The target was a bacterial thiamine-phosphate synthase.

Target sequence: MNQATKIDMQGLYLVLTDPVTGYARCAEAAVACGVTWLQVRMKRARRDEIVAVGRTLRTITRGTVTRLVINDDVGIAREVDADGVHLGQGDMPLDEARRLWPAAGKVFGLSTHSRAQAARAVGCAPDYIGVGPVFATPTKAIPDPVLGLEEAGAIIRASHVPTVAIGGIGPENLADVRRHGATAFAVVRAVNQAADPEAAIRSLQAVWQAAGVIQPPPSTSSPS

Starting nanobody, with both chains numbered sequentially: QVQLVESGGGLVQAGGSLRLSCAASGSTSGIDSMGWYRQAPGKQREVVATSTLLLPPSYADSVKGRFTISRDNDKNTVDLQMNNLKPEDTADYYCRALKDEGYIEFSSYWGQGTQVTVSS

Computed backbone of the complex, before any changes:
């Protein structure tokens, strides 16, 4: 295990899947807004399409604070020289992915959808875990069980591995996510469906920042 | 399957207004986002405005303050009010619907388009 808690998993983790302004425009927006985590998630695309997008995004993100993550496929992540790969419960086991991509400094994330999965994830030594889905989507077209805010918060607060809260998160519920202990949050539709991705990102960052400001209570005793 | 039918395109003088409408039919349960795109001759298709459930409407910089998107979730329609039109707004306008198929899985559906021509 080469990773402990050195990953700075804080703030917005942006997941791109068929964004309305395109992958390149959204990646440029993410870089401009100082977003530190950017994932390419192209589940139904051909491999050559994913590689082409990955290479374009690598060009945009290289030399910036924005780290590029490829969803599901460690081979593609290696081919485009991404900063990491994110794996789901049905993907290649994490230890196998590390053997296929042994380069130092690469980040391996793992999705978790229950307390049991989060507990088992420790044995795989992921660099971070996704915790969710926190909320149902507004369309109610979800076949997957919703973890819920209270349970997600409990998992996050107990985790010894960096976490990112994911699933149904947008401006309307983000403050509650932070108040339940999240230090990082992922969005999909809130930015992917924006015709102005910079404005969408900055709006989320403003909500996040405001939710983290705790005014100290007035002193109840005189200082000396 | 979702079918989208646009209407309201036409010829208008610069400074004028048009209202585009798009109606979704078929398996419309689960439509999360509806929006308008345009493609001018010789150019790439670009997003103009989007209406996504529980999110504020979003506009491309080139149309902010002139265009307004509105959505009727009961009728599964989305309209685009285009004011102060410019020759640069000349394009084929396409409606898109994004249907939520499950956790982070979406399907995209497109209309056939409606032509808008803005004369100087």
């Amino acid at each position: 295990m080469n990773q402990a808690t050195k990953i700075d998993m804080q703030g917005l983790y942006l997941v791109l899947t068929d964004p309305v302004t395109g992958y390149a425009r959204c990646a440029e927006a993410a870089v401009a807004c100082g977003v530190t985590w950017l994932q390419v998630r192209m589940k139904r695309a051909r491999r050559d399409e994913i590689v082409a997008v990955g290479r374009t995004l690598r060009t945009i993100t290289r030399g910036t604070v924005t780290r590029l993550v490829i969803n599901d496929d460690v081979g593609i992540a290696r081919e485009v020289d991404a900063d990491g790969v994110h794996l789901g419960q049905g993907d290649m086991p994490l230890d196998e992915a590390r053997r296929l991509w042994p380069a130092a400094g690469k980040v391996f994330g793992l999705s978790t959808h229950s307390r049991a999965q989060a507990a088992r994830a420790v044995g795989c030594a992921p660099d971070y875990i996704g915790v969710g889905p926190v909320f149902a989507t507004p369309t109610k077209a979800i076949p997957d069980p919703v973890l819920g805010l209270e349970e997600a918060g409990a998992i996050i607060r107990a985790s010894h591995v960096p976490t990112v809260a994911i699933g149904g998160i947008g401006p309307e519920n983000l403050a509650d996510v932070r108040r339940h202990g999240a230090t990082a949050f992922a969005v999909v539709r809130a930015v992917n469906q924006a015709a102005d991705p910079e404005a969408a990102i900055r709006s989320l960052q403003a909500v996040w920042q405001a939710a983290g400001v705790i005014q100290p209570p007035p002193s109840t005793s005189s200082p000396s | 399957q979702v079918q989208l039918v646009e209407s309201g395109g036409g010829l208008v003088q610069a400074g004028g207004s048009l209202r585009l409408s798009c109606a979704a039919s078929g398996s419309t349960s689960g439509i999360d986002s509806m929006g308008w795109y345009r493609q001018a001759p010789g150019k790439q298709r670009e997003v103009v405005a989007t209406s996504t459930l529980l999110l504020p409407p979003s506009y491309a910089d080139s149309v902010k303050g002139r265009f307004t998107i509105s959505r009727d979730n009961d009728k599964n329609t989305v309209d685009l009010q285009m004011n102060n039109l410019k020759p640069e707004d000349t394009a084929d306008y396409y409606c898109r619907a994004l249907k939520d198929e499950g956790y982070i899985e979406f399907s995209s559906y497109w209309g056939q388009g409606t032509q808008v021509t803005v004369s100087s």

All structures and binding outcomes described here were predicted by computation, and none was measured.

The first variant carried Asp100Asn/Tyr103Arg in the binder's CDR3. Asp100 had hydrogen-bonded to target Thr137 and Thr139, and Tyr103 had rested against target Asp144. Computed binding went down sharply, and the starting sequence remained the working design. The complex could not be modelled reliably, so there were no contacts to show which substitution was responsible.

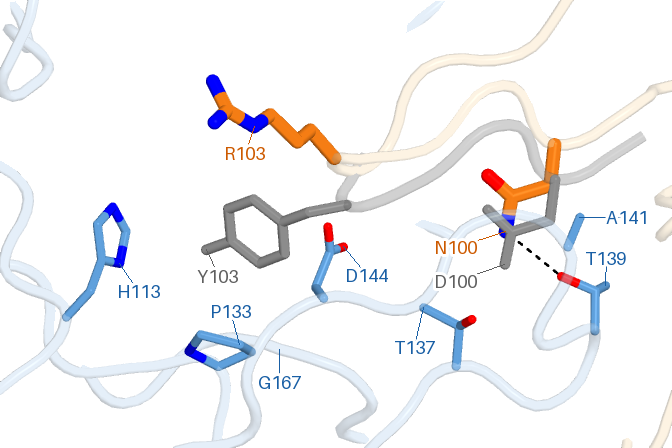
Asp100Asn/Tyr103Arg is shown near target Thr137, Thr139 and Asp144, with old side chains gray, new ones orange and target residues blue. Each close-up shows one of several predicted models, with close polar atoms joined by dashes; the text goes by what most predictions agree on, which may be fewer bonds.

Ile31Ser/Asp100Asn paired the same change at position 100 with one in CDR1, where Ile31 had grazed target Thr139. This was predicted to be strongly deleterious and was dropped. Again no dependable binding arrangement emerged. Suspicion fell on the shared Asn100, although it was never tested alone.

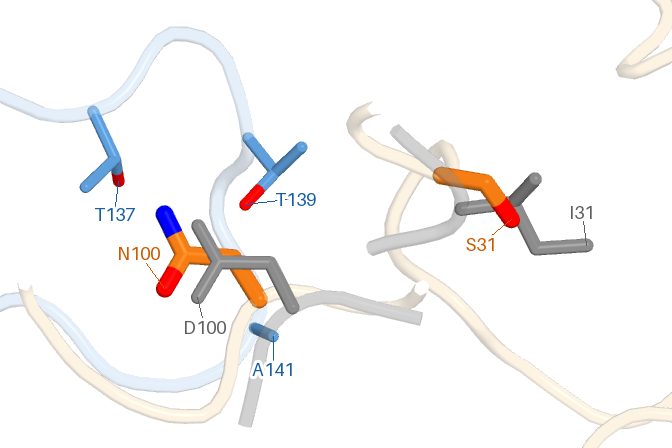
Ile31Ser/Asp100Asn is shown with target Thr137, Thr139 and Ala141.

Thr52Val/Ile104Leu altered a CDR2 threonine lying against target Gln193 and a CDR3 isoleucine that touched target Arg41 and Val188, with a backbone hydrogen bond to that arginine. The modelled interface improved, and this variant became the working design. Both new residues kept those contacts, while binder Ser33 eased away from target Gln193 and binder Phe106 lost a backbone hydrogen bond to target Arg44. Valine may have avoided burying a hydroxyl, or leucine may have fitted better, but the contacts did not explain the gain.

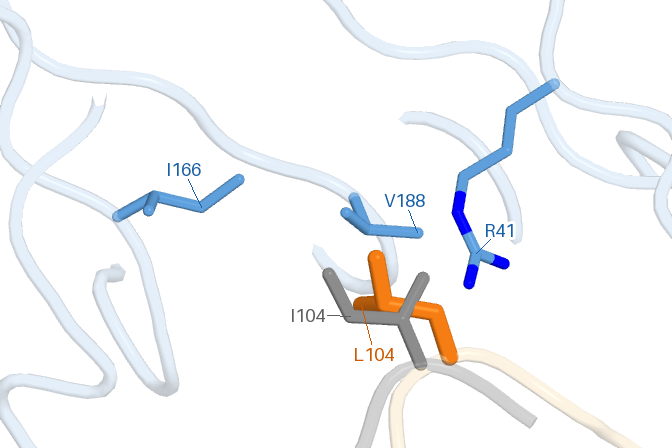
Ile104Leu is shown beside target Arg41, Ile166 and Val188.

Asp100Ala/Phe106Tyr replaced the aspartate bonded to target Thr137 and Thr139, along with a phenylalanine that only brushed target Arg44 and Gln193. The pair was computed to be favorable and joined the working design. Ala100 made little contact, but the Tyr106 backbone restored the bond to target Arg44, and binder Tyr103 settled against target Pro133. The aspartate's hydrogen bonds were thus dispensable here, perhaps because the loop seated better overall, though neither substitution could be credited alone.

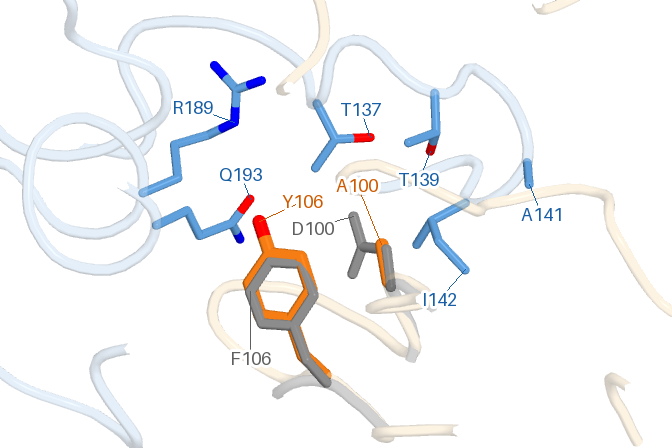
Asp100Ala/Phe106Tyr is shown with target Thr137, Thr139, Ile142 and Gln193.

Asp32His/Arg96Tyr changed two charged residues. Asp32 had touched target Thr139 and formed a salt bridge with target Arg189, while Arg96 had paired with target Asp18. The variant was predicted to diminish binding and was set aside. His32 lay against target Pro138, Thr139 and Arg189, and Tyr96 touched target Val20 and hydrogen-bonded to target Gln193. These contacts probably could not repay the loss of both salt bridges, especially as binder Leu53 and Leu55 also lost their hold on target Arg189.

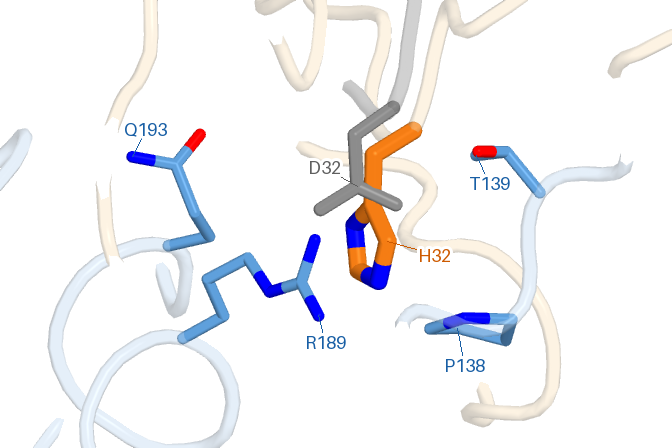
Asp32His is shown among target Pro138, Thr139, Arg189 and Gln193.

Leu53Ile/Leu54Gly involved two CDR2 leucines resting on target Pro138. Leu53 had also touched target Thr139 and bonded through its backbone to target Arg189. The change was predicted to be neutral and was not adopted. Ile53 preserved those interactions, whereas Gly54 gave up the proline and only skimmed target Glu172. Either the Leu54 side chain contributed little, or new contacts from binder Ser33 and Thr50 compensated.

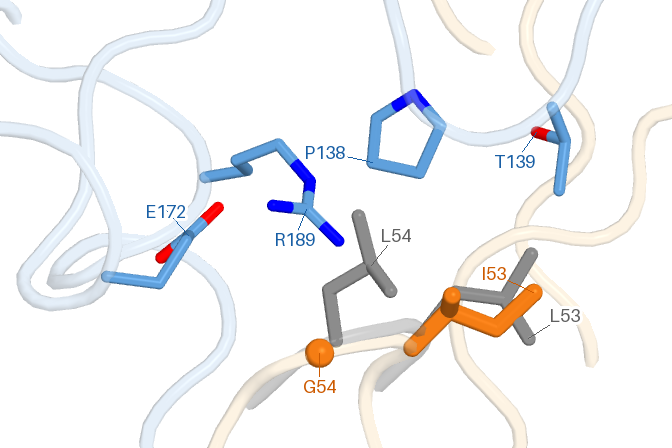
Leu53Ile/Leu54Gly is shown with target Pro138, Thr139, Glu172 and Arg189.

In Ser29Phe/Tyr59Asp, both original residues had made only glancing contact, Ser29 with target Ala141 and Tyr59 with target Ala195 and Asp196. Computed binding stayed about level, so the working design stood. Phe29 leaned on target Lys140 and Ala141, Asp59 stayed peripheral, and binder Asp61 gained a salt bridge to target Arg25. Such contacts at the rim may have been too exposed to water to add much.

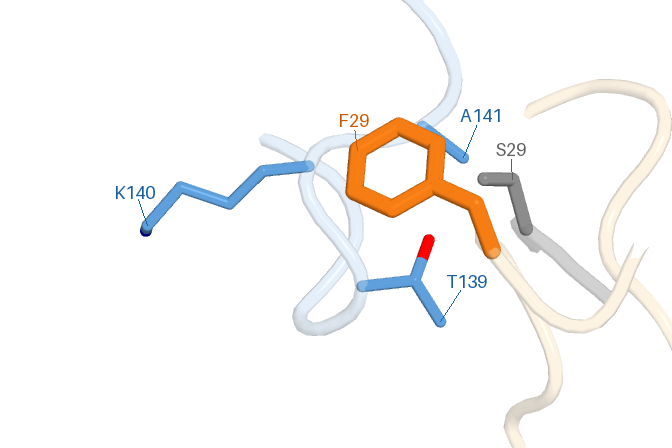
Ser29Phe is shown near target Thr139, Lys140 and Ala141.

Leu54Phe/Ser107Gly exchanged the leucine on target Pro138 and a CDR3 serine that scarcely reached target Arg44. The modelled interface neither improved nor deteriorated appreciably, and the pair was left out. Phe54 covered the same proline, and Gly107 made no lasting contact. With both glycine and phenylalanine tolerated, position 54 appeared largely indifferent to size.

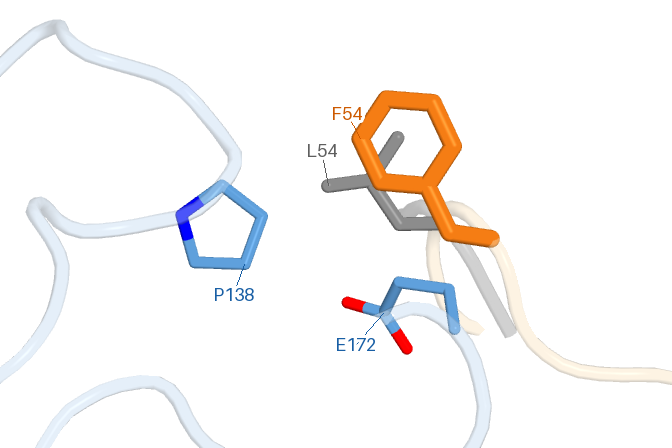
Leu54Phe is shown beside target Pro138 and Glu172.

Gly30Asp/Val52Leu changed a CDR1 glycine lightly touching target Thr139 and Ala141, and the valine against target Gln193. It was computed to be highly unfavorable and was discarded. Asp30 met target Lys140 and hydrogen-bonded to the backbone of target Ala141. Leu52 extended to target Arg189 as well as Gln193, while binder Leu55 lost contact with that arginine. The larger residue may have crowded CDR2, or CDR1 may have needed glycine's flexibility.

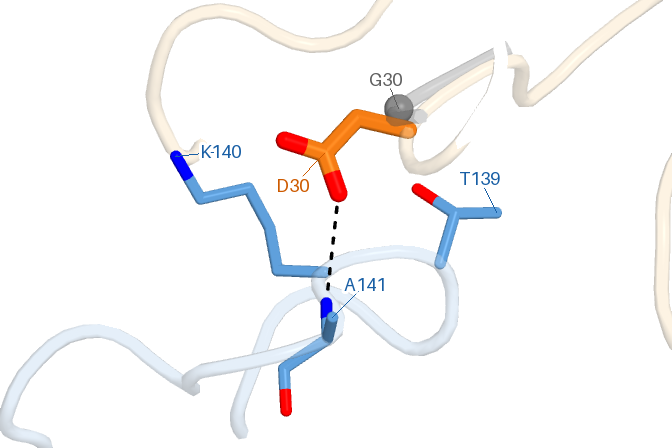
Gly30Asp is shown with target Thr139, Lys140 and Ala141.

Ser33Thr/Arg96Gly replaced a serine just within reach of target Gln193 and the arginine paired with target Asp18. Computed binding went down, and neither substitution was kept. Thr33 pressed against target Gln193 and hydrogen-bonded to it, but Gly96 had no stable partner. The missing salt bridge was a plausible cause, as in the Tyr96 variant, although both results involved a second substitution.

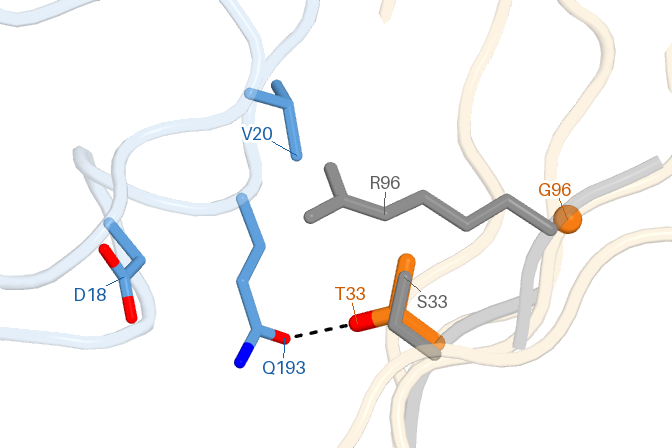
Ser33Thr/Arg96Gly is shown with target Asp18, Val20 and Gln193.

Leu104Trp/Glu105Asp concerned neighbors in CDR3. Leu104 had contacted target Arg41 and Val188, while Glu105 had formed salt bridges with target Arg41 and Arg44 and touched target Lys43. The predicted effect was neutral, leaving the working design unchanged. Trp104 left target Arg41 and lay on target Ile166 and Val188, and the shorter Asp105 kept only the Arg41 bridge. The new nonpolar contact, plus interactions gained by binder Tyr103, may have balanced the losses.

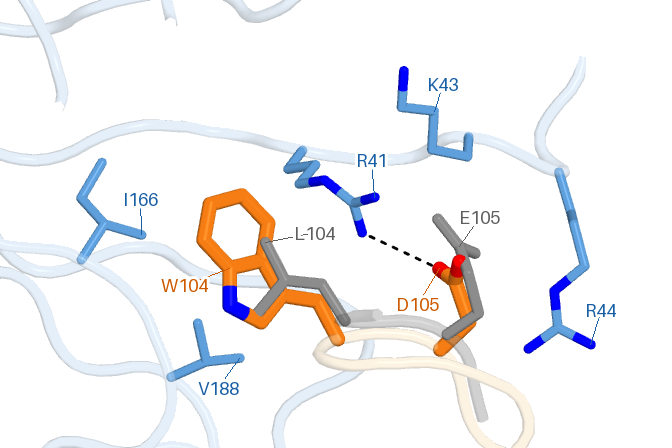
Leu104Trp/Glu105Asp is shown among target Arg41, Lys43, Arg44, Ile166 and Val188.

Ser33Ile/Leu53Thr altered the serine near target Gln193 and the leucine spanning target Pro138 and Thr139. The modelled interface deteriorated severely, and the variant was rejected. Ile33 sat against target Gln193, while Thr53 kept the proline contact and the backbone bond to target Arg189 but lost target Thr139. In CDR3, Leu98 separated from target Gln193, and both Leu104 and Glu105 lost their polar links to target Arg41. A bulky residue at position 33 may have displaced that loop, though Thr53 could also have contributed.

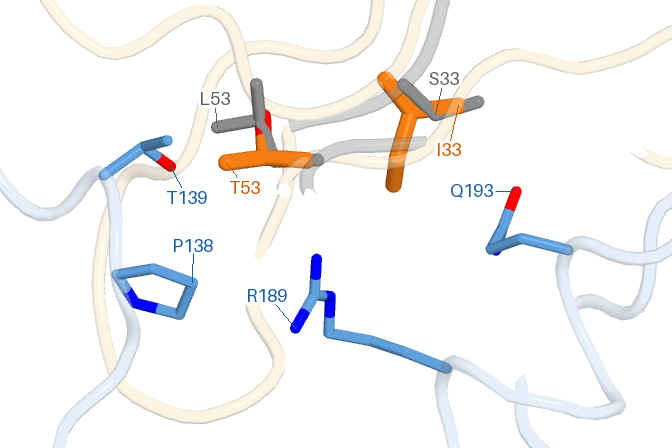
Ser33Ile/Leu53Thr is shown with target Pro138, Thr139, Arg189 and Gln193.

Ser33Ala/Tyr59Pro changed two residues with marginal contacts, the serine with target Gln193 and the tyrosine with target Ala195 and Asp196. It was predicted to be deleterious and was not carried forward. The new residues touched the target just as lightly, but binder Ser58 no longer nestled against target Ala195. Proline may have distorted the neighboring backbone, or the Ser33 hydroxyl may have had a role that the contacts did not reveal.

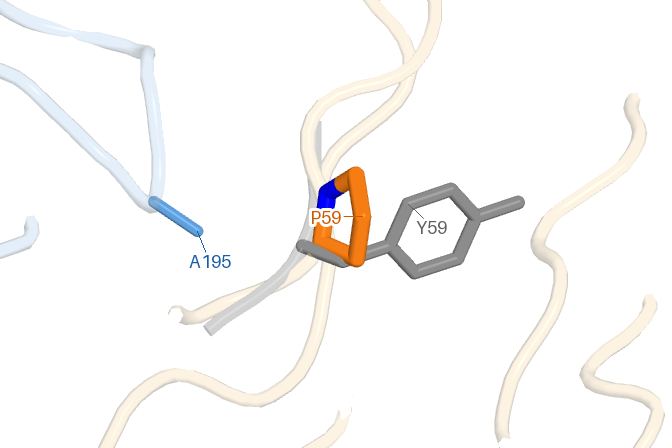
Tyr59Pro is shown near target Ala195.

Asp32Tyr/Ser58Thr replaced the aspartate paired with target Arg189 and a serine that had fitted against target Ala194 and Ala195, hydrogen-bonding to the target backbone at Ala195 and Asp196. The pair was predicted to diminish binding greatly, and the working design was retained. No trustworthy model of the complex resulted, so the cause remained uncertain. Losing the charge at position 32 and adding a methyl group in a close fit at position 58 were both plausible explanations.

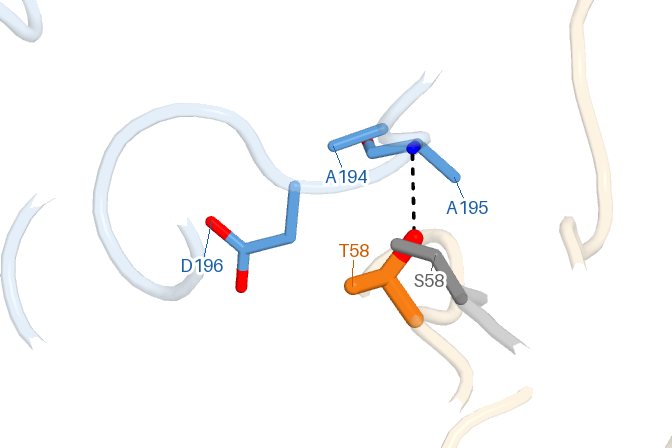
Ser58Thr is shown beside target Ala194, Ala195 and Asp196.

Leu53Glu/Leu104Asp put acids in place of the leucine on target Pro138 and Thr139 and the leucine on target Arg41 and Val188. Computed binding was essentially unchanged, and the variant was not taken up. Glu53 kept its contact with target Thr139 and its backbone bond to target Arg189. Asp104 still touched target Val188 and formed a salt bridge with target Arg41, while binder Glu105 lost its own. The nearby target arginines probably made the acids tolerable, with one salt bridge merely replacing another.

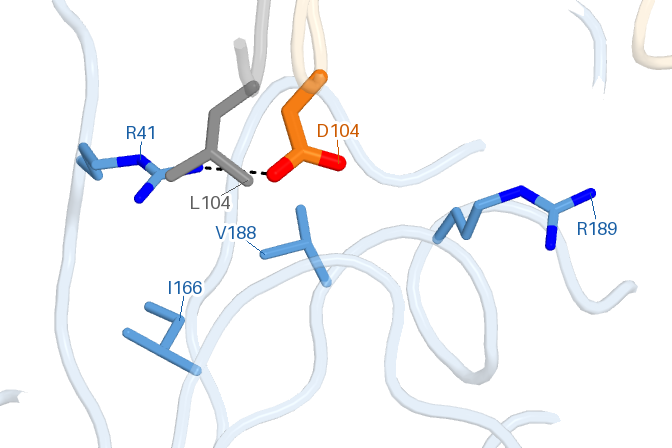
Leu104Asp is shown with target Arg41, Ile166, Val188 and Arg189.

The best design overall carried Thr52Val/Asp100Ala/Ile104Leu/Phe106Tyr. It was predicted to bind better than the starting nanobody, and its interface was modelled with confidence.

Final sequence: QVQLVESGGGLVQAGGSLRLSCAASGSTSGIDSMGWYRQAPGKQREVVATSVLLLPPSYADSVKGRFTISRDNDKNTVDLQMNNLKPEDTADYYCRALKAEGYLEYSSYWGQGTQVTVSS

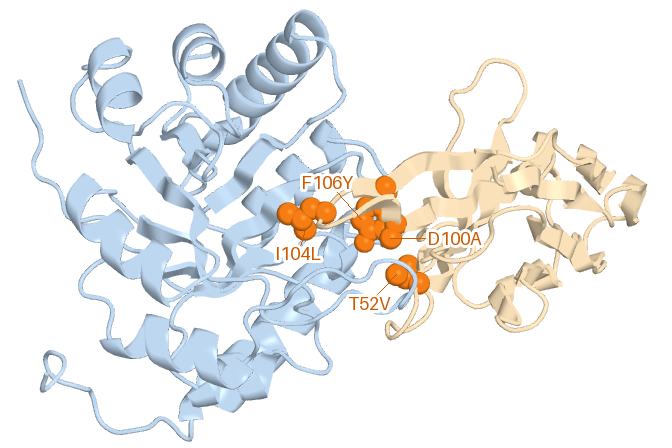
The whole final complex is shown with the target pale blue, the binder pale orange and the side chains that differ from the start as orange spheres.

Taken together, the predictions favored a binder that met this target's charges with Asp32 opposite target Arg189 and Arg96 opposite target Asp18. Every variant that replaced either fared worse, although paired substitutions made each individual assignment an inference. They also favored a CDR3 acid within reach of target Arg41, supplied by position 105 or 104. The preferred model placed binder Ser58 against the target backbone at Ala195 and Asp196, framework Tyr37 and Val47 over target Val20, and binder Leu55 against target Pro171, Arg189 and Ala190, though positions 37, 47 and 55 were never varied.

Within the binder, the predictions preferred a compact, nonpolar valine at position 52 together with leucine at 104, and a small alanine at 100 together with tyrosine at 106. Positions 54 and 104 accepted very different side chains, and position 53 accepted isoleucine or glutamate with its backbone bond intact. The changes to avoid, at least in the combinations tried, were asparagine at 100, replacement of Ser33, proline at 59, threonine at 58, and Gly30Asp/Val52Leu. Added contacts alone did not ensure better computed binding, particularly when they came at the expense of existing ones around target Arg189 and Gln193.